Designing a nanobody against a DUF3067 protein

The surface this nanobody covers combines a helical face with a neighbouring strand, mixing positively charged arginines with aromatic and aliphatic side chains. It belongs to a DUF3067 domain-containing protein from Gloeobacterales. All structures and outcomes here are computed predictions, and none has been checked in the laboratory.

Target sequence: MALTGAQLHDLLQRKWGRSYDLQIFRRGERLYLQVMWRYLGQGSFALSEDQYEARLERISAYLSELGVQQQVVDFLMSTREKPRIGRAVSFALEVE

Starting nanobody: QVQLQESGGGLVQPGGSLRLSCAASGFTLGDYLMSWVRQAPGEGREWVSDILAGDGFTFYADSVKGRFTIARDNVKNTLYLLMDSLKSDDTAVYYCARGDEGDGLFIDLDLKHWGQGTQVTVSS

The two are predicted to dock like this:
Amino acid sequence: MALTGAQLHDLLQRKWGRSYDLQIFRRGERLYLQVMWRYLGQGSFALSEDQYEARLERISAYLSELGVQQQVVDFLMSTREKPRIGRAVSFALEVE
Amino acid sequence: QVQLQESGGGLVQPGGSLRLSCAASGFTLGDYLMSWVRQAPGEGREWVSDILAGDGFTFYADSVKGRFTIARDNVKNTLYLLMDSLKSDDTAVYYCARGDEGDGLFIDLDLKHWGQGTQVTVSS
């Protein structure tokens, strides 16, 4: 199942009403998706809308290649956590 | 001092192939996320491909998947983009770029060091 950057953006908006920044980070051989507390439109957030959408397309390509897009959808739909200053929402990607 | 120098661009017919090279100096190429990014005339920059530090997982934009291959040679400290089945839409200046983090805690999607670019022109 494909997950586009636009669909990923829509999920964030539907889940939390905010276009939160995303990061993929590696710790050893494990990869994580982090939903950061900074978001598009916040004064300290440096990306334009176009830059933000391009970042989400790049992230969605990573998720697709790793085969974890459904894991991410399931996590975003089920998590009760919300990003807060100093506390990202982190999800370990289970890559085969 | 970090330096990236692209080469290998040129004029090619649709369906043709090219190999781009990016010679890196001032750092060990395999320790960083490396990227190819392209920019067509009048357009913004478009991400093409990444190769991760260490294990070398590769990622591609949908527009080039199956046609382009990113590779690196850690002995020559050189990054490559092998381009097959070229289309007119692939016409652009191609840049190699390095992420800000080496084998760090996160994959830095903000590319901080860029080469000068090499022109690829696909025309019939």
């Amino acid at each position: 199942m494909a997950l586009t950057g636009a669909q990923l953006h829509d999920l964030l908006q539907r889940k939390w009403g905010r276009s939160y920044d995303l990061q993929i980070f590696r710790r050893g051989e494990r990869l994580y998706l982090q939903v950061m507390w900074r978001y598009l439109g916040q004064g300290s957030f440096a990306l334009s809308e176009d830059q933000y959408e391009a970042r989400l397309e790049r992230i969605s390509a990573y998720l697709s290649e790793l085969g974890v897009q459904q894991q991410v959808v399931d996590f975003l739909m089920s998590t009760r956590e919300k990003p807060r200053i100093g506390r990202a929402v982190s999800f370990a990607l289970e890559v085969e | 001092q970090v330096q990236l120098q692209e080469s290998g661009g040129g004029l090619v017919q649709p369906g043709g192939s090219l190999r781009l090279s990016c010679a890196a100096s001032g750092f060990t190429l395999g320790d960083y996320l490396m990227s190819w990014v392209r920019q067509a005339p009048g357009e913004g920059r478009e991400w093409v491909s990444d190769i991760l530090a260490g294990d070398g997982f590769t990622f591609y934009a949908d527009s080039v998947k199956g046609r382009f291959t990113i590779a690196r040679d850690n002995v020559k400290n050189t990054l490559y983009l092998l381009m097959d089945s070229l289309k007119s839409d692939d016409t652009a200046v191609y840049y190699c770029a390095r992420g800000d983090e080496g084998d760090g805690l996160f994959i830095d999607l903000d590319l901080k060091h860029w080469g000068q670019g090499t022109q690829v022109t696909v025309s019939s």

Numbering runs sequentially along each chain, without an antibody scheme. Each candidate is compared with the template, the best design so far. Initially, the binder's CDR2 loop reaches target R26, R58 and the area around Y62, while CDR3 spans strand and helix.

What does D103→Q, in the binder's CDR3, do?

Prediction: It is harmless, ranking about level with the template, and is not kept. Neither aspartate nor glutamine holds a lasting contact with the target, so this charge seems to matter little.

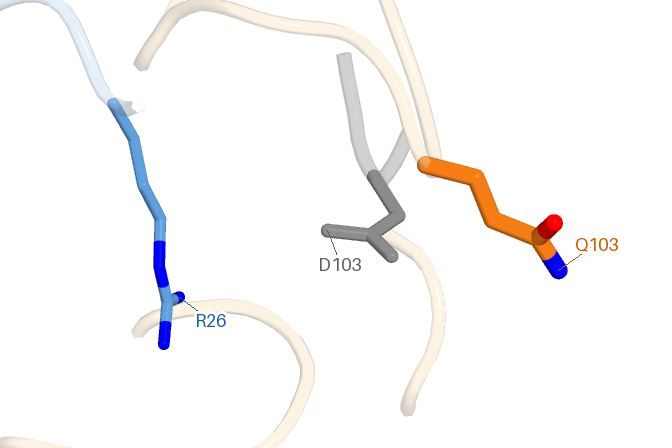
D103→Q with target R26, showing the old side chain in gray, the new in orange and the target in blue. Throughout, dashed lines are the polar contacts of just the one model drawn; the discussion ignores those that don't recur across predictions.

How does F59→Y in CDR2 fare alongside L105→F and I107→F in CDR3?

Prediction: This candidate ranks far lower. In the template, binder F59 rests against target Y62, E65 and L66, and binder L105 grazes target F25 and R26. Binder I107 pairs its backbone with target I24 and packs against I24 and Y62. All three replacements add bulk, which may crowd the interface, but the candidate cannot be placed reliably and no single change can be blamed.

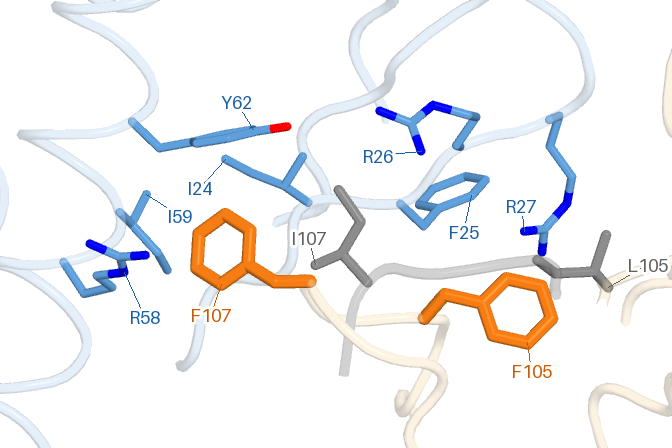
I107→F and L105→F, with target residues including I24, F25, R26 and Y62.

What follows from T58→K in CDR2?

Prediction: The ranking is essentially unchanged, and the template stays. Either side chain only brushes target E65. Elsewhere, binder D108 gains a salt bridge to target R58, while binder L52 and L109 lose packing against target Y62 and R58 respectively. These shifts may cancel.

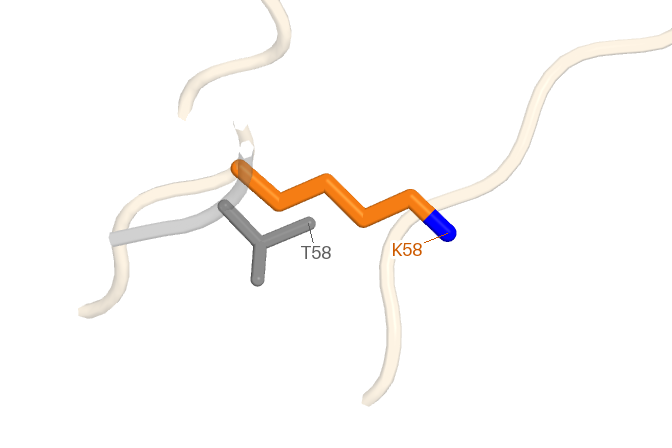
T58→K, with no target residue near enough to draw.

Where does L109→E in CDR3 rank?

Prediction: It ranks worse than the template. The leucine lies against target R58 and I59, and its backbone hydrogen-bonds to R58. The glutamate version has no dependable modelled position. An acid near arginine looks attractive, but arginine also has a hydrocarbon stem, and burying a charge beside that stem and an isoleucine is probably costly.

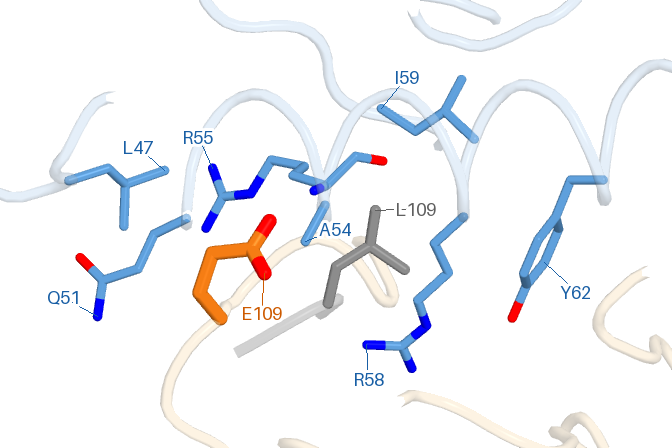
L109→E overlaid on the template's pose, with target residues including R55, R58 and I59.

And how does the shorter acid, L109→D, compare?

Prediction: It is far inferior to the template by the score. The same leucine packing is given up, and again no clear arrangement emerges. Aspartate holds its charge nearer the backbone, perhaps leaving it less able to reach water.

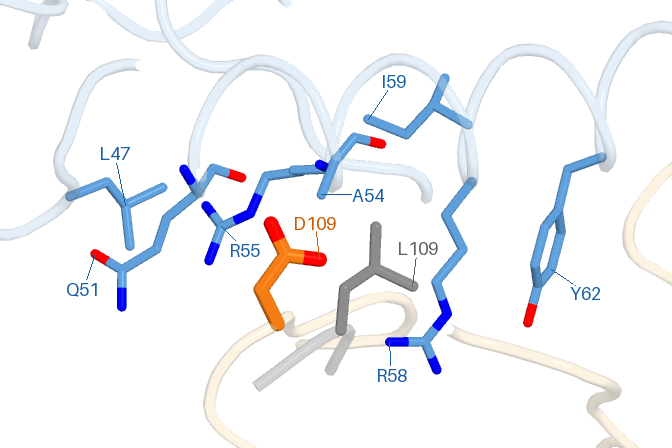
L109→D overlaid on the template's pose, with target residues including R55, R58 and I59.

What is the effect of F59→W in CDR2?

Prediction: It is expected to hurt greatly. Phenylalanine lies against target Y62, E65 and L66, whereas the tryptophan candidate cannot be positioned with confidence. This patch of helix may be closely fitted to a plain phenyl ring.

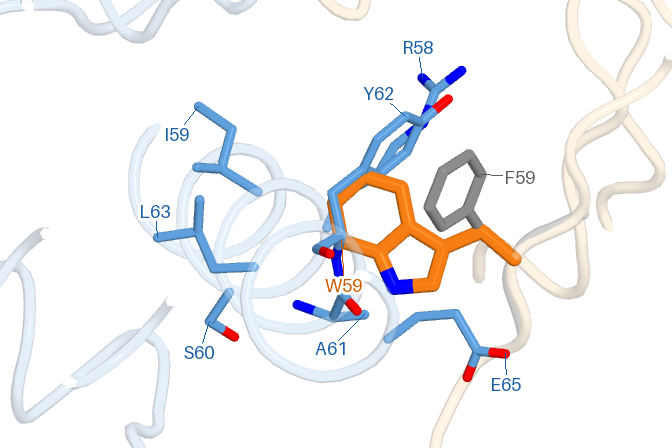
F59→W overlaid on the template's pose, with target residues including A61, Y62 and E65.

What happens when L33→Y in CDR1 joins D50→E and F59→E in CDR2 and D110→I in CDR3?

Prediction: The combination ranks far worse. Binder L33 only skims target R58 and Y62, but the others do more. Binder D50 forms a salt bridge with target R58 and a hydrogen bond with Y62, binder F59 covers the helix, and binder D110 pairs with target R55. Disturbing these together plausibly explains why no reliable complex is found, though their shares are unknown.

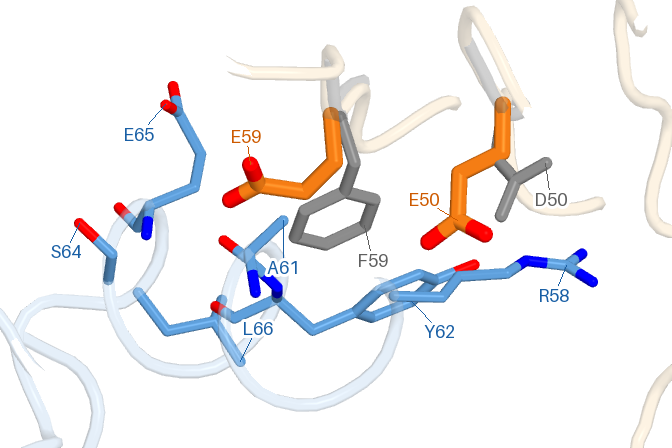
F59→E and D50→E overlaid on the template's pose, with target residues including R58, Y62 and E65.

How does F59→Y do by itself?

Prediction: It is very harmful. One added hydroxyl turns a design with defined packing against target Y62, E65 and L66 into one of uncertain placement. The site may lack room or a hydrogen-bond partner for it. This change alone could account for the earlier triple candidate's fall, although that does not clear its companions.

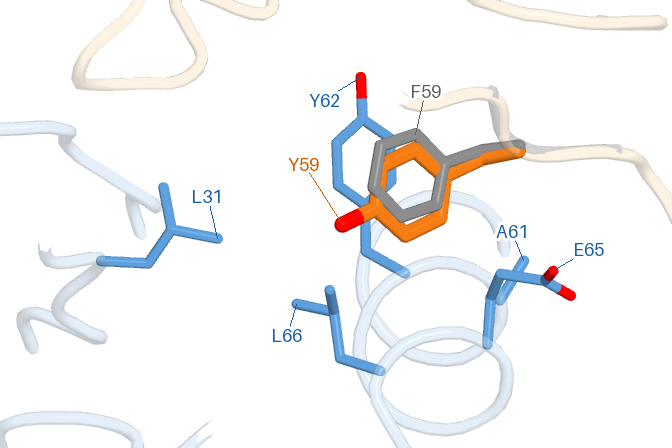
F59→Y overlaid on the template's pose, with target L31, A61, Y62, E65 and L66.

What comes of F106→I, D108→S and L109→Q, all in CDR3?

Prediction: This candidate ranks higher and becomes the template. Where binder F106 leaned on target F25, isoleucine makes a backbone hydrogen bond with target I24 and packs against I24, R26 and Y62. Serine lightly touches target R55 and R58, where aspartate had no stable contact. The neutral glutamine trades leucine's contacts for packing against target L47.

Binder L105 also gains packing against target Q23 and F25, and binder I107 against target R58. The loop appears to settle more fully along the strand, with credit belonging to the set.

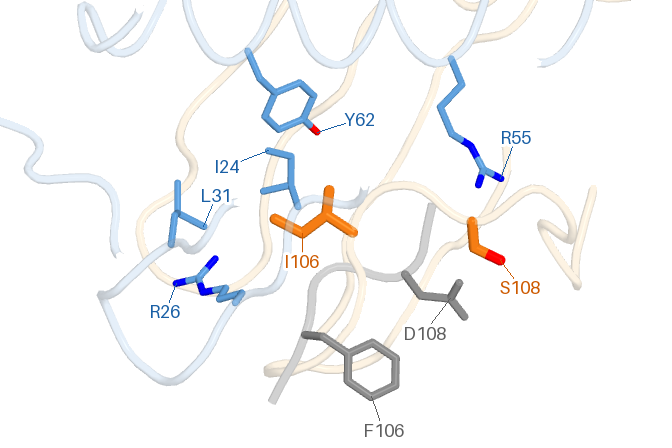
F106→I and D108→S, the earlier binder overlaid on the candidate's pose, with target I24, R26, L31, R55 and Y62.

How do L105→V, I107→T and S108→P in CDR3 compare with this template?

Prediction: Together they rank lower. Valine keeps leucine's contact with target Q23 but loses F25. Threonine retains packing against target I24 and Y62 and hydrogen-bonds to I24 and R55, yet gives up packing against R58 and I59. Proline, like serine, hardly meets the target. The new hydrogen bonds apparently do not repay the lost nonpolar contact.

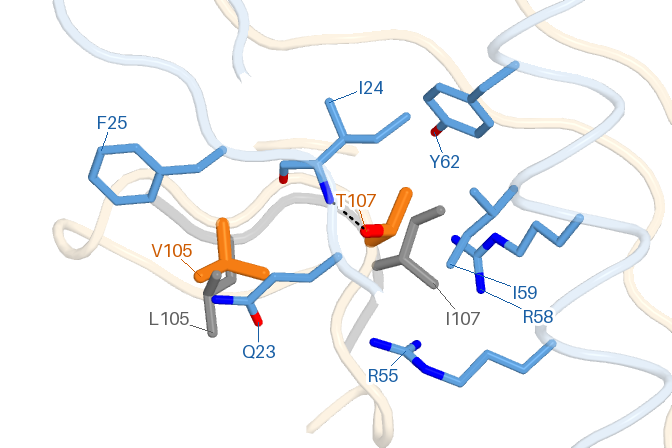
I107→T and L105→V, with target residues including Q23, I24, F25 and Y62.

What about D50→E and D55→P in CDR2, with G104→Y and I107→T in CDR3?

Prediction: These are expected to hurt badly. In the template, binder D50 and D55 form salt bridges with target R58 and R26 respectively. Binder G104 pairs with the backbone of target R26, and binder I107 nestles between strand and helix. Proline removes a charge and glutamate lengthens a side chain, so both bridges may suffer, but without a trustworthy structure the cause stays open.

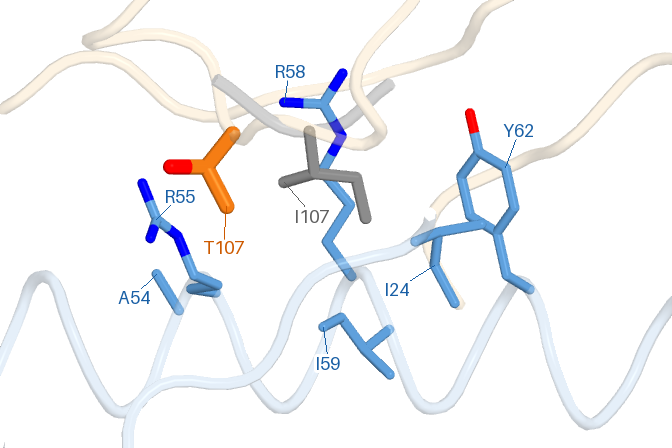
I107→T overlaid on the template's pose, with target residues including I24, R58, I59 and Y62.

Where does a CDR3 carrying G99→S, E101→R, G104→E and L111→D stand?

Prediction: It is superior by the score, and all four changes are carried forward. Binder positions 99 and 101 have no persistent target contact before or after. Glutamate keeps glycine's backbone bond to target R26, and binder D111 just reaches target R58, which leucine did not steadily touch. Binder I107 regains its backbone bond with target I24, while binder L105 loses target F25. These contacts do not clearly explain the gain.

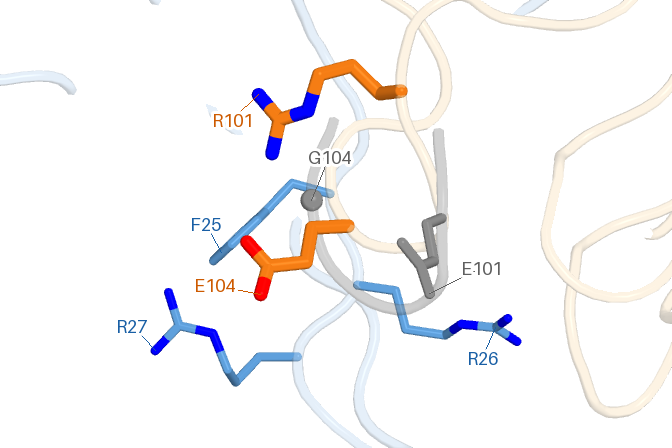
G104→E and E101→R, with target F25, R26 and R27.

What results from A53→E, T58→K and F59→M in CDR2, plus D111→S in CDR3?

Prediction: The candidate ranks much worse. Glutamate replaces alanine's backbone bond to target R26 with a salt bridge, but binder D55 loses its own bridge to that arginine. Methionine covers target A61, Y62 and E65, missing the L66 that phenylalanine reached. The faint contacts of binder positions 58 and 111 vanish.

Binder S35 gains a hydrogen bond to target R58, but binder W47 and L105 lose packing against target A61 and Q23. The set seems to swap one salt bridge for another while sacrificing packing.

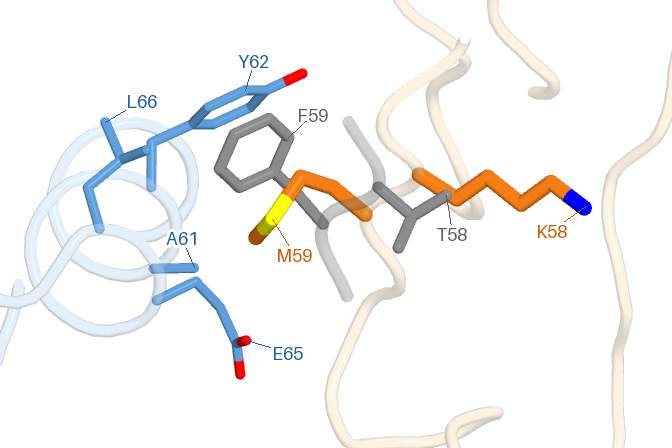
F59→M and T58→K, with target A61, Y62, E65 and L66.

How do L52→F and F57→E in CDR2 fare with I107→V and D110→G in CDR3?

Prediction: They are strongly harmful as a group. Binder L52 sits against target R26 and Y62, and binder I107 against target I24, R58, I59 and Y62. Binder F57 and D110 make little or no contact. Enlarging one packed side chain while shrinking another may spoil the fit, though the modelled complex is too uncertain to tell.

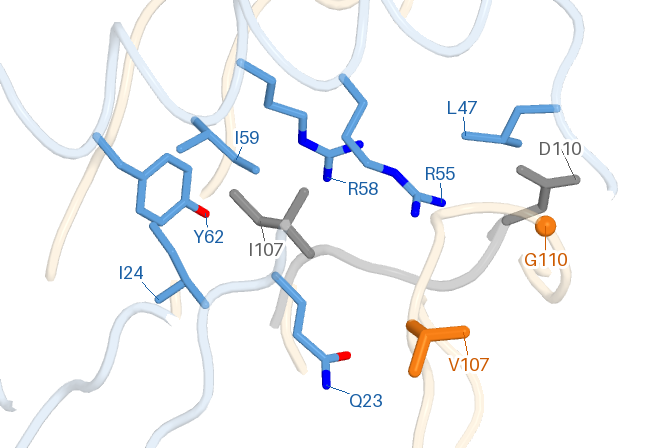
I107→V and D110→G overlaid on the template's pose, with target residues including I24, R55, R58 and Y62.

What does L105→Y in CDR3 do alone?

Prediction: It is expected to help, and it joins the template. Leucine lay against target Q23. Tyrosine instead engages target R26 through backbone pairing, a further hydrogen bond and packing, probably because a ring with a polar tip suits arginine.

Its neighbours shift partners too. Binder E104 gives up its backbone bond to target R26 and packs against F25 and R27, while binder I106 moves from target I24 to Q23.

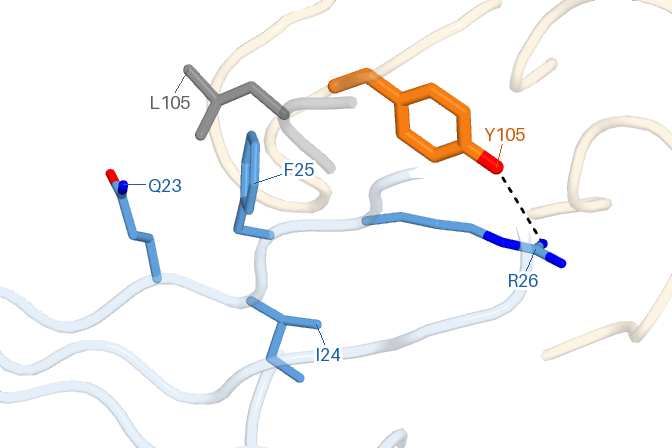
L105→Y, with target Q23, I24, F25 and R26.

How does Y105→Q at the same position rank?

Prediction: It ranks far lower. Tyrosine's hold on target R26 gives way to glancing contact with I24, F25 and R26. The binder shifts, its E104 and Q109 losing packing against target R27 and R55. Binder D62 moves away from the like-charged target E57, evidently without compensating. Since tyrosine outranks both leucine and glutamine, neither greasiness nor hydrogen bonding alone appears to match it.

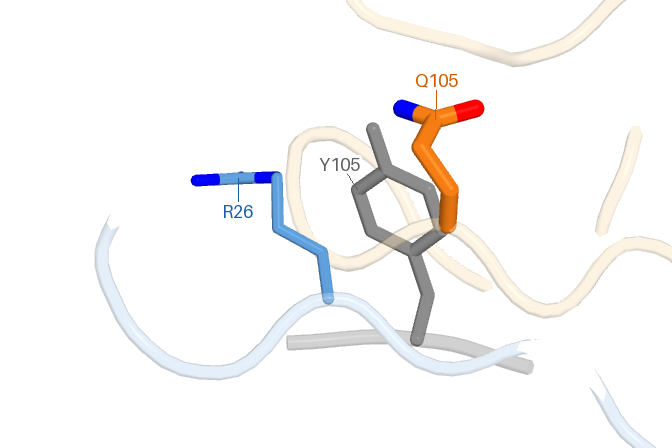
Y105→Q, with target R26.

What is the outcome of D50→Y in CDR2 with E104→D and Q109→D in CDR3?

Prediction: This candidate is greatly inferior by the score. Tyrosine removes the charge that paired binder D50 with target R58. Binder E104, which forms a salt bridge with target R27, is shortened. Binder Q109, now hydrogen-bonded to target D21 and Q23, becomes an acid that D21 could repel. Any of these might contribute, and no credible placement is available to separate them.

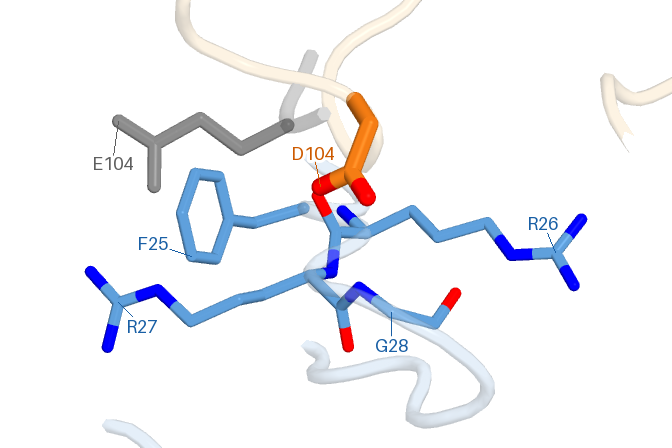
E104→D overlaid on the template's pose, with target F25, R26, R27 and G28.

The best design overall carries G99→S, E101→R, G104→E, L105→Y, F106→I, D108→S, L109→Q and L111→D. It ranks far better than the start, and its interface is predicted with confidence.

Final nanobody: QVQLQESGGGLVQPGGSLRLSCAASGFTLGDYLMSWVRQAPGEGREWVSDILAGDGFTFYADSVKGRFTIARDNVKNTLYLLMDSLKSDDTAVYYCARSDRGDEYIISQDDKHWGQGTQVTVSS

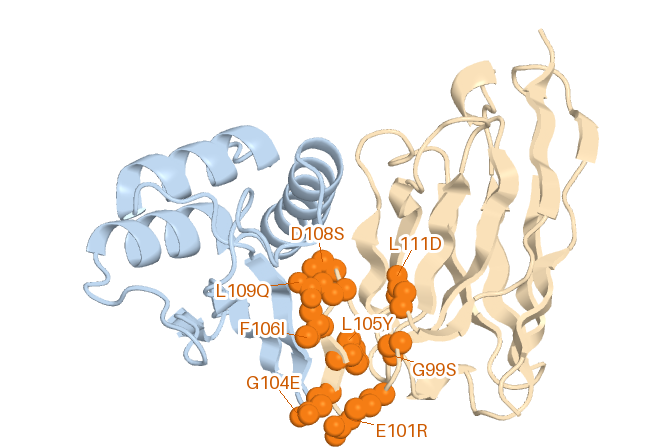
The whole final complex, with the target in pale blue, the binder in pale orange and side chains that differ from the start as orange spheres.

On the target's helical face, the predictions favor phenylalanine at binder position 59, against target Y62, E65 and L66, with framework W47 covering target R58 and A61. The best design also keeps binder D50 for target R58 and Y62, and the nonpolar binder L52 and I107 against target Y62, although these three were changed only in combinations.

Along the strand, the predictions favor backbone pairing with target I24 and R26, supplied by binder I107 and a tyrosine at 105. Around this core, the binder's acidic D55, E104 and D111 meet target R26, R27 and R58 respectively, binder K65 meets target E65, and the neutral binder Q109 hydrogen-bonds to target D21 and Q23.

In the binder, the predictions disfavor tyrosine or tryptophan at 59, glutamine at 105 and acids at 109, and every combination that replaces D50 or I107 ranks lower. Despite its many arginines, this target appears to reward negative charge only where it leaves close packing intact.